Minibinder design against ribosomal protein uS7

The target was small ribosomal subunit protein uS7 from Tropheryma whipplei.

Target sequence: MPRKGPVVRREIPEDPVYSSRVVSQLIGRVLLSGKKSLAQRIVYSALDKVSMKASEDPVSVLRKALDNVRPSLEVRSRRVGGSTYQVPVPVRSHRADALAIRWLTVYSRARREKSMVDRLASEILDASNGVGATVKCKEDTHRMAESNRAFAHYRW

Starting binder: MDIYDALVELLKSRGAEGAVDRFSYRPRTGEEALHVVLKLFQSLDGDDEELFEELVDLSIERWREENQ

Predicted structure:
Amino acid sequence: MPRKGPVVRREIPEDPVYSSRVVSQLIGRVLLSGKKSLAQRIVYSALDKVSMKASEDPVSVLRKALDNVRPSLEVRSRRVGGSTYQVPVPVRSHRADALAIRWLTVYSRARREKSMVDRLASEILDASNGVGATVKCKEDTHRMAESNRAFAHYRW
Amino acid sequence: MDIYDALVELLKSRGAEGAVDRFSYRPRTGEEALHVVLKLFQSLDGDDEELFEELVDLSIERWREENQ
Repeated sequence: MPRKGPVVRREIPEDPVYSSRVVSQLIGRVLLSGKKSLAQRIVYSALDKVSMKASEDPVSVLRKALDNVRPSLEVRSRRVGGSTYQVPVPVRSHRADALAIRWLTVYSRARREKSMVDRLASEILDASNGVGATVKCKEDTHRMAESNRAFAHYRW
Repeated sequence: MDIYDALVELLKSRGAEGAVDRFSYRPRTGEEALHVVLKLFQSLDGDDEELFEELVDLSIERWREENQ
């Protein structure tokens, strides 16, 4: 996508199988070099595995996973009087969703399982149960924000 | 080449070596590198997605080698 000025956010279309924007977002982050059919196959196969293992609607499991990963606070750097501070700020809903999906896909890719299907399914299941590397990433983000609470008055 | 030097080389090749000053620490493992890369690219709307993905791929490749 070519670079340009501020981009108006567009609603992401629902995926064709589950009619879910969340599933569509996940496919978009799994997408590699324009190979959408491969990304779709990976995500749908992973969701099938999630459904079988959890005995539950896989989109419901995915939403639980994202609820556990979505950050509400983060730190941002701010320069005040020549010094730089890590200032805790709330995370807007759209950004929280985007971060959660990004983290989920990245940490899935880092898992030891042989196929991406198995990696993604396992990470979704772990995150839905409040464990795994993606949940730890969210927890670290919150821990950093909480440890810098003294600087909250520098918020902009 | 250690992972830090690999990240720096990739950043240099993409004209982004100034980003090295923003590393939260010097990563020694693929796992640490992934953490550093994720922190470096916190801005989603202004991020260079191609560079981000290259740095992530490099970090993950190293992490998998270390723990396979």

All structures and binding effects described here were predicted by computation, and none was measured.

Trial 1 changed phenylalanine 52 to aspartate and glutamate 53 to tryptophan in the starting binder's fourth helix. Phe52 had rested against target Arg102, and Glu53 had formed salt bridges with target Arg29 and Arg109. Predicted binding was greatly reduced, so the starting design remained the incumbent, the best design so far. No reliable complex emerged. Losing either the aromatic packing or the charge pairing could have been responsible.

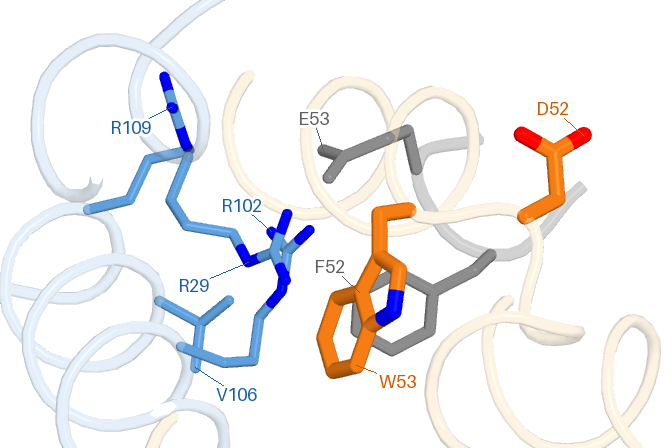
Phenylalanine 52 to aspartate and glutamate 53 to tryptophan near target Arg29, Arg102, Val106 and Arg109, with old side chains gray, new ones orange and target residues blue. In every panel, a dashed line is a polar contact in that particular model; only those that persist from model to model count as bonds in the text.

In trial 2, binder phenylalanine 52 went to isoleucine and isoleucine 60 to methionine. Phe52 had touched target Arg102, while Ile60, along the same helix, had lain against target Arg109 and Ala110. The pair sharply reduced predicted binding and left the binder's placement uncertain. Both replacements were hydrophobic, which suggested that shape mattered at one or both positions.

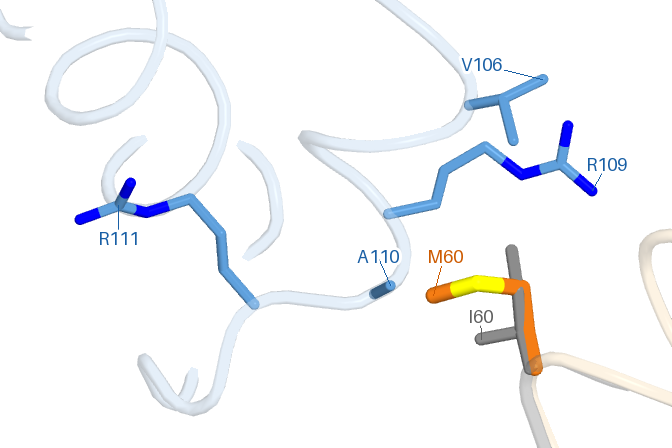
Isoleucine 60 to methionine, overlaid on the incumbent's pose, near target Val106, Arg109, Ala110 and Arg111.

Trial 3 mutated glutamine 42 to aspartate in the binder's third helix, where Gln42 had a backbone hydrogen bond with target Arg95. Predicted binding was essentially unchanged, and the incumbent stayed. Asp42 kept that bond and added packing with target Leu99, a salt bridge to Arg102 and a hydrogen bond to Trp103. Other contacts formed too, but binder Glu49 lost target Arg102 and binder Val56 lost target Val106, so gains and losses may have cancelled.

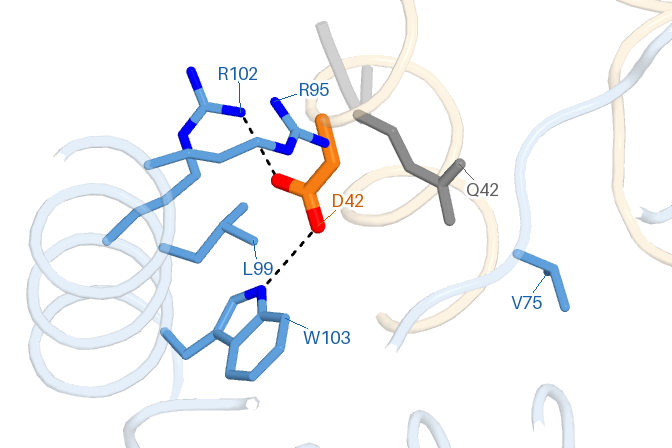
Glutamine 42 to aspartate among target Val75, Arg95, Leu99, Arg102 and Trp103.

Binder arginine 64 went to alanine in trial 4. This fourth-helix residue had hydrogen-bonded to the backbone of target Arg111 while sitting near the like charge of target Arg119. Predicted binding was much reduced, and the model could not place the binder dependably. The backbone bond was probably worth more than any relief from repulsion.

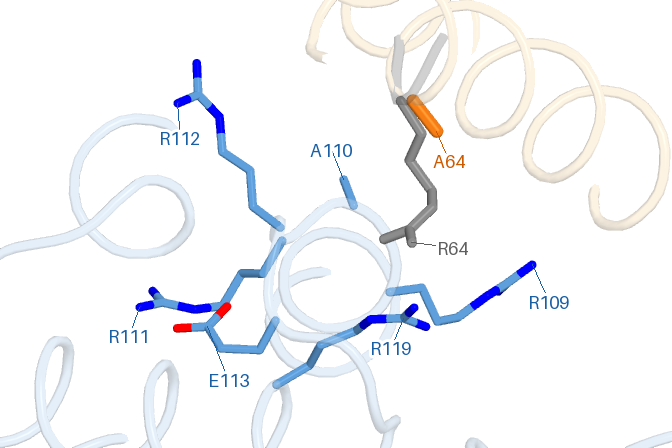
Arginine 64 to alanine, overlaid on the incumbent's pose, near target Arg109 through Glu113 and Arg119.

Trial 5 combined binder glutamate 49 to glutamine with isoleucine 60 to tyrosine. Glu49 had paired with target Arg29 and Arg102, and Ile60 had met target Arg109 and Ala110. The result was a large reduction in predicted binding, without a trustworthy complex. Glutamine cannot form salt bridges, and tyrosine may have crowded the target helix, but the effects could not be separated.

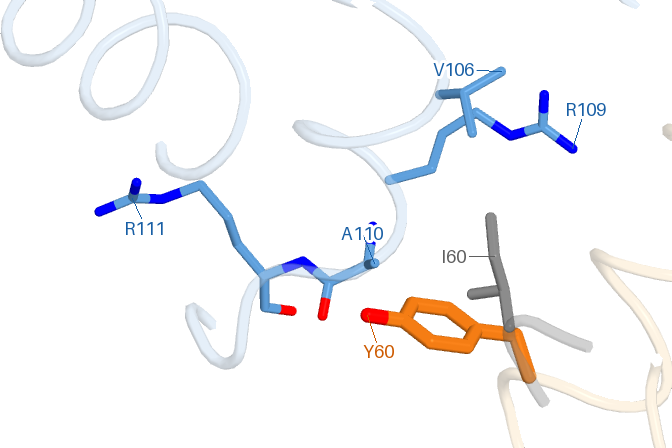
Isoleucine 60 to tyrosine, overlaid on the incumbent's pose, near target Val106, Arg109, Ala110 and Arg111.

Trial 6 changed binder arginine 22 to leucine, glutamine 42 to aspartate and serine 43 to methionine. Arg22, in the second helix, had no lasting target contact, Gln42 had its backbone bond with target Arg95, and Ser43 only brushed Arg95. Predicted binding was reduced. Asp42 repeated its trial 3 contacts, while Leu22 grazed target Ser77 and Met43 grazed target Val75 through Ser77 and Arg95. Binder Asp47 and Glu49 both lost target Arg102, and binder Val56 lost target Val106. The light new contacts may not have covered those losses.

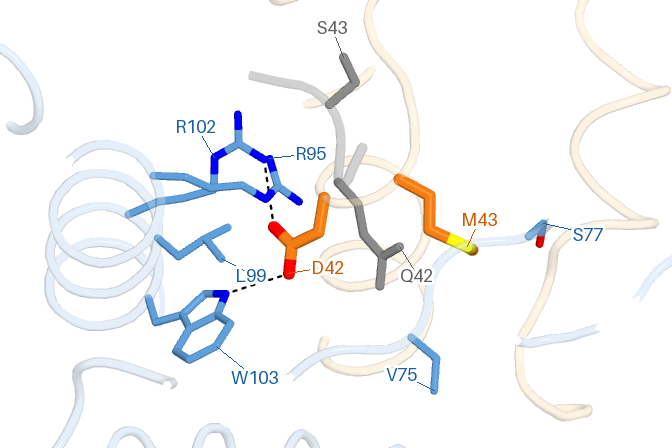
Glutamine 42 to aspartate and serine 43 to methionine near target Val75, Ser77, Arg95, Leu99, Arg102 and Trp103.

Trial 7 took binder aspartate 45 to alanine. Asp45, in the loop between the third and fourth helices, had made no consistent target contact. Predicted binding was heavily reduced, and no convincing arrangement was found. Direct contacts did not explain this, though the aspartate may have shaped the loop or complemented the target's positive charge from a distance.

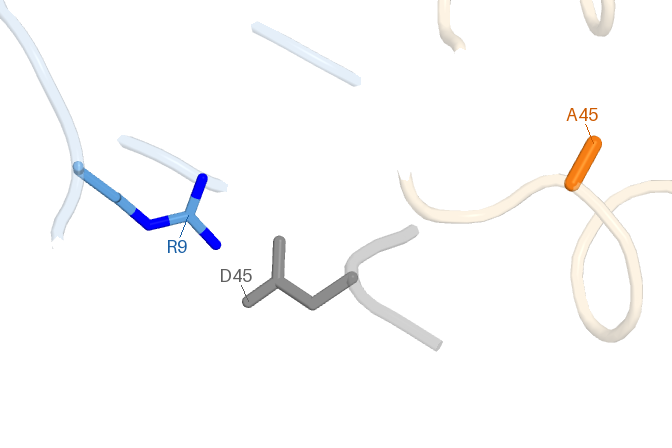
Aspartate 45 to alanine, overlaid on the incumbent's pose, with target Arg9.

Trial 8 mutated binder valine 56 to tyrosine, where the fourth helix had rested on target Val106. This greatly reduced predicted binding and left the complex poorly defined. A large aromatic ring probably could not fit where two small side chains had met.

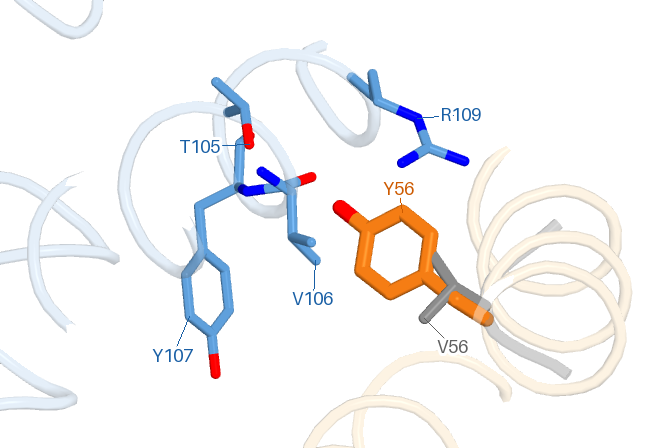
Valine 56 to tyrosine, overlaid on the incumbent's pose, near target Thr105, Val106, Tyr107 and Arg109.

Trial 9 changed leucine 38 to isoleucine, serine 43 to methionine and leucine 44 to valine in the binder's third helix. On the target, Leu38 had touched Trp103, Val106 and Tyr107, Ser43 had brushed Arg95, and Leu44 had lain against Ala98 and Arg102. Predicted binding improved, and the triple mutant became the incumbent.

Ile38 kept target Trp103 and Tyr107, while Val44 now skimmed target Arg76 and Ser77. Met43 settled against Val75 and Gln86 on the target's strands and made a backbone-to-backbone hydrogen bond with Ser77. Binder His35, Lys39 and Gln42 gained target Asp140, Thr141 and Glu74 respectively, while binder Phe41 and Asp47 lost their bonds to target Arg102. The helix seemed to have shifted toward the strands. Met43 had only grazed them in trial 6, so its fit probably depended on its neighbors.

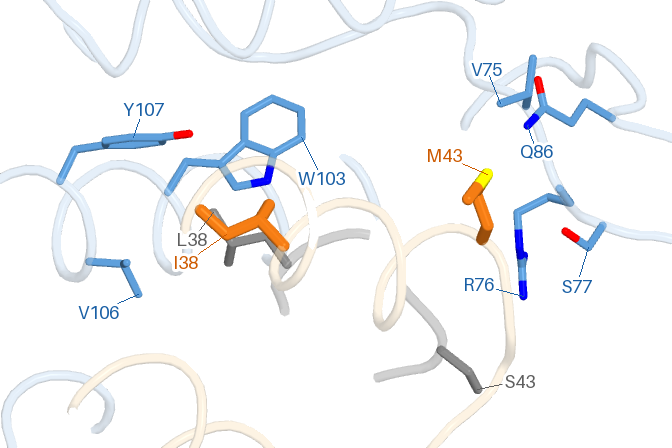
Leucine 38 to isoleucine and serine 43 to methionine near target Val75, Arg76, Ser77, Gln86, Trp103, Val106 and Tyr107.

In trial 10, asparagine 67 went to aspartate near the binder's C-terminus. Asn67 had hydrogen-bonded to and packed against Arg112 in a target loop. The mutation improved predicted binding and was carried forward. Asp67 formed a salt bridge with Arg112, and a charged partner of nearly the same size likely suited that arginine better than a neutral amide.

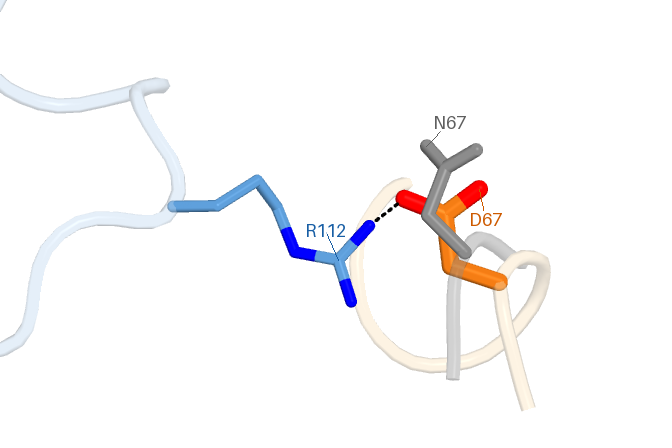
Asparagine 67 to aspartate beside target Arg112.

Trial 11 paired binder arginine 22 to leucine with valine 36 to alanine, in the third helix. Neither old residue had touched the target consistently. Predicted binding was improved, and both mutations joined the incumbent. Leu22 lightly contacted target Ser77 and Thr84, Ala36 still had no steady partner, and binder His35 gained a hydrogen bond to target Tyr107. Removing a positive charge or easing the helix into place may have helped. Neither mutation was isolated, and Leu22 had also been present when predicted binding was reduced in trial 6.

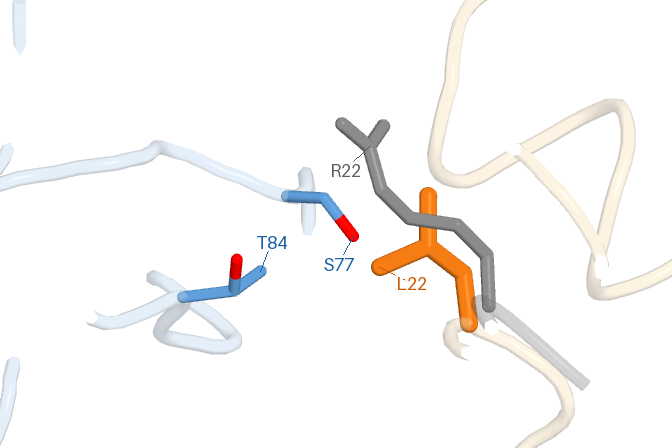
Arginine 22 to leucine near target Ser77 and Thr84.

Trial 12 mutated binder histidine 35 to threonine. From the third helix, His35 had hydrogen-bonded to target Tyr107 and Asp140 and packed against Cys137 and Asp140. A steep reduction in predicted binding followed. Thr35 kept only a faint contact with Tyr107, and was probably too short to bridge the two target helices as the imidazole had.

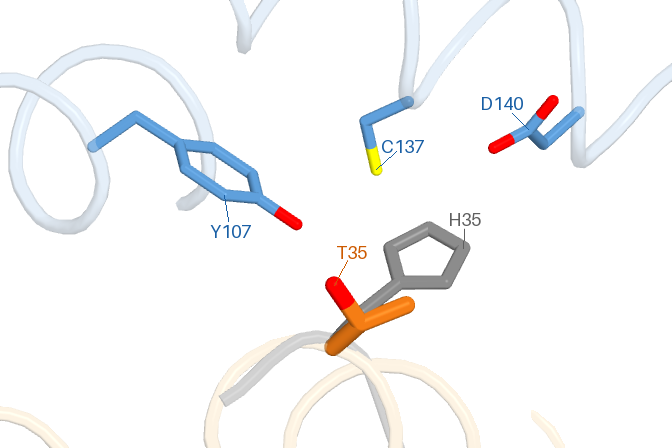
Histidine 35 to threonine near target Tyr107, Cys137 and Asp140.

Trial 13 changed binder serine 13 to glutamate and aspartate 57 to serine. Ser13, in the first helix, had no regular target contact, whereas Asp57 had formed a salt bridge with target Arg109. Predicted binding stayed about level, and neither mutation was kept. Glu13 found no partner, Ser57 hydrogen-bonded to Arg109, and binder Lys39 gained a bond to the backbone of target Cys137. A short polar group may have sufficed at position 57, although Glu13 also restored the net charge.

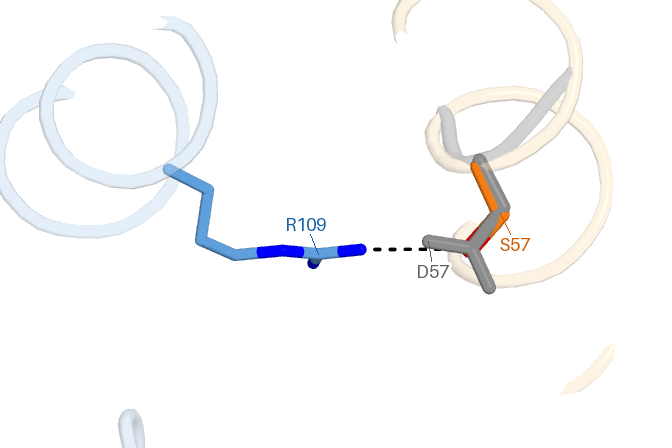
Aspartate 57 to serine beside target Arg109.

Trial 14 returned binder methionine 43 to serine. Met43 had packed against target Val75 and Gln86, with its backbone bonded to that of Ser77. Predicted binding was greatly reduced. Ser43 held no stable contact, and binder Asp45 lost the salt bridges it had by then acquired with target Arg76 and Arg95. The methionine apparently anchored this end of the helix and helped position the adjoining loop.

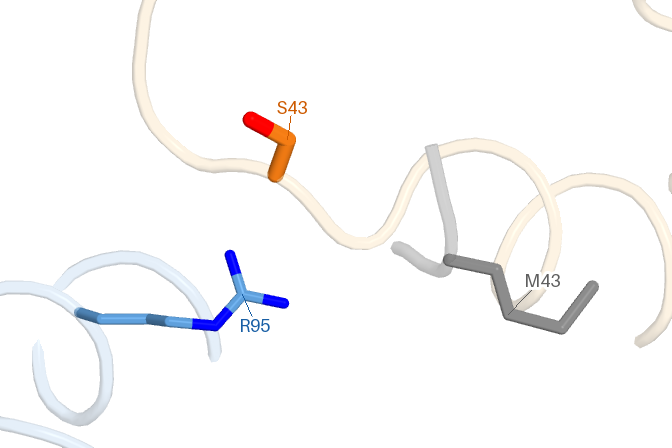
Methionine 43 to serine near target Arg95, with the incumbent overlaid on the new pose.

In trial 15, binder glutamate 49 went to arginine and aspartate 57 to glutamate. Glu49 had paired with target Arg29 and Arg102, and Asp57 with target Arg109. Together the mutations strongly reduced predicted binding. Arg49 hydrogen-bonded to the backbone of target Gly28, Arg29 and Leu31 but sat near Arg29's positive charge, and Glu57 had no steady contact. Binder Asp47 regained target Arg102, while binder Asp45 lost its packing with target Arg76 and its salt bridge to Arg95. Charge reversal was a plausible cause, though the longer acid may have contributed.

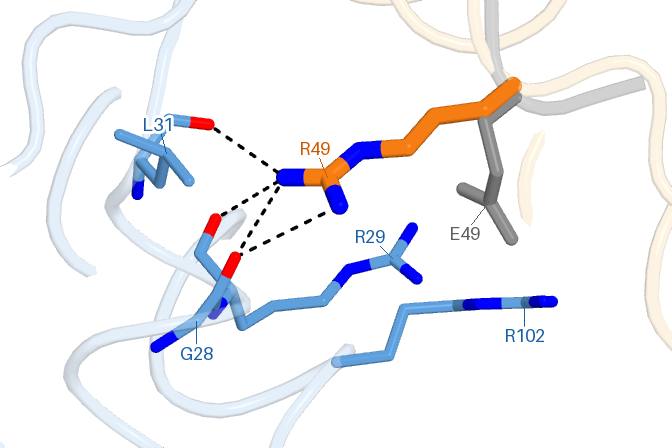
Glutamate 49 to arginine near target Gly28, Arg29, Leu31 and Arg102.

Trial 16 changed binder leucine 22 to glutamate and leucine 34 to glutamate. Leu22 had grazed target Ser77 and Thr84, and Leu34, in the third helix, had rested on target Val106 and Tyr107. Predicted binding was severely reduced, and no credible complex was modelled. Burying a charge against that hydrophobic patch seemed the likelier cause, but it was not tested alone.

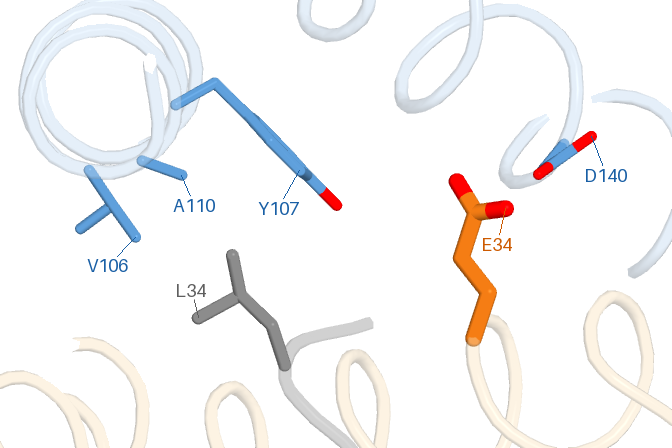
Leucine 34 to glutamate, overlaid on the incumbent's pose, near target Val106, Tyr107, Ala110 and Asp140.

The best design was the incumbent from trial 11, carrying Leu22, Ala36, Ile38, Met43, Val44 and Asp67. Its predicted binding was greatly improved over the start, and its interface was modelled with confidence.

Final binder: MDIYDALVELLKSRGAEGAVDLFSYRPRTGEEALHAVIKLFQMVDGDDEELFEELVDLSIERWREEDQ

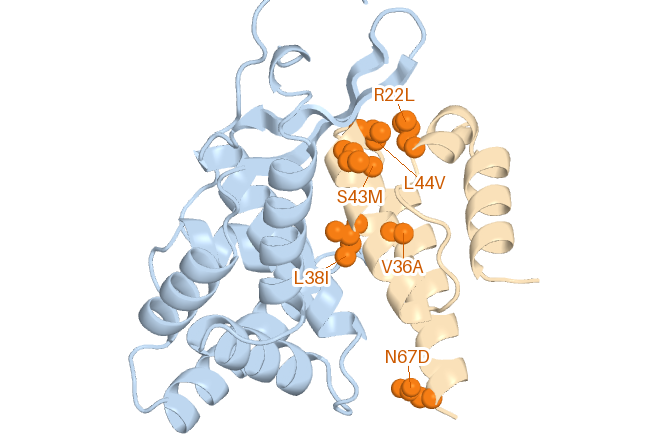
The whole final complex, with the target pale blue, the binder pale orange and side chains that differ from the start as orange spheres.

The predictions favored a close-fitting hydrophobic face, made of binder Leu34, Ile38, Phe52, Val56, Ile60 and Trp63, against the target helix from Arg102 to Ala110. Around it they favored acids facing target arginines: binder Asp45 at Arg76 and Arg95, Glu49 at Arg29 and Arg102, Glu53 at Arg29 and Arg109, and Asp67 at Arg112. Binder position 57 appeared to accept a short polar residue, either aspartate or serine. Single mutations supported keeping binder His35 between target Tyr107 and Asp140, the long hydrophobic Met43 on the target's strands, and Arg64 within reach of the backbone of target Arg111.

The predictions disfavored a bulky ring at binder position 56, shorter side chains at 35, 43 and 64, and alanine at 45. On weaker evidence from paired mutations, they also argued against charge at 34, reshaping 52 or 60, and removing the acids at 49 and 53.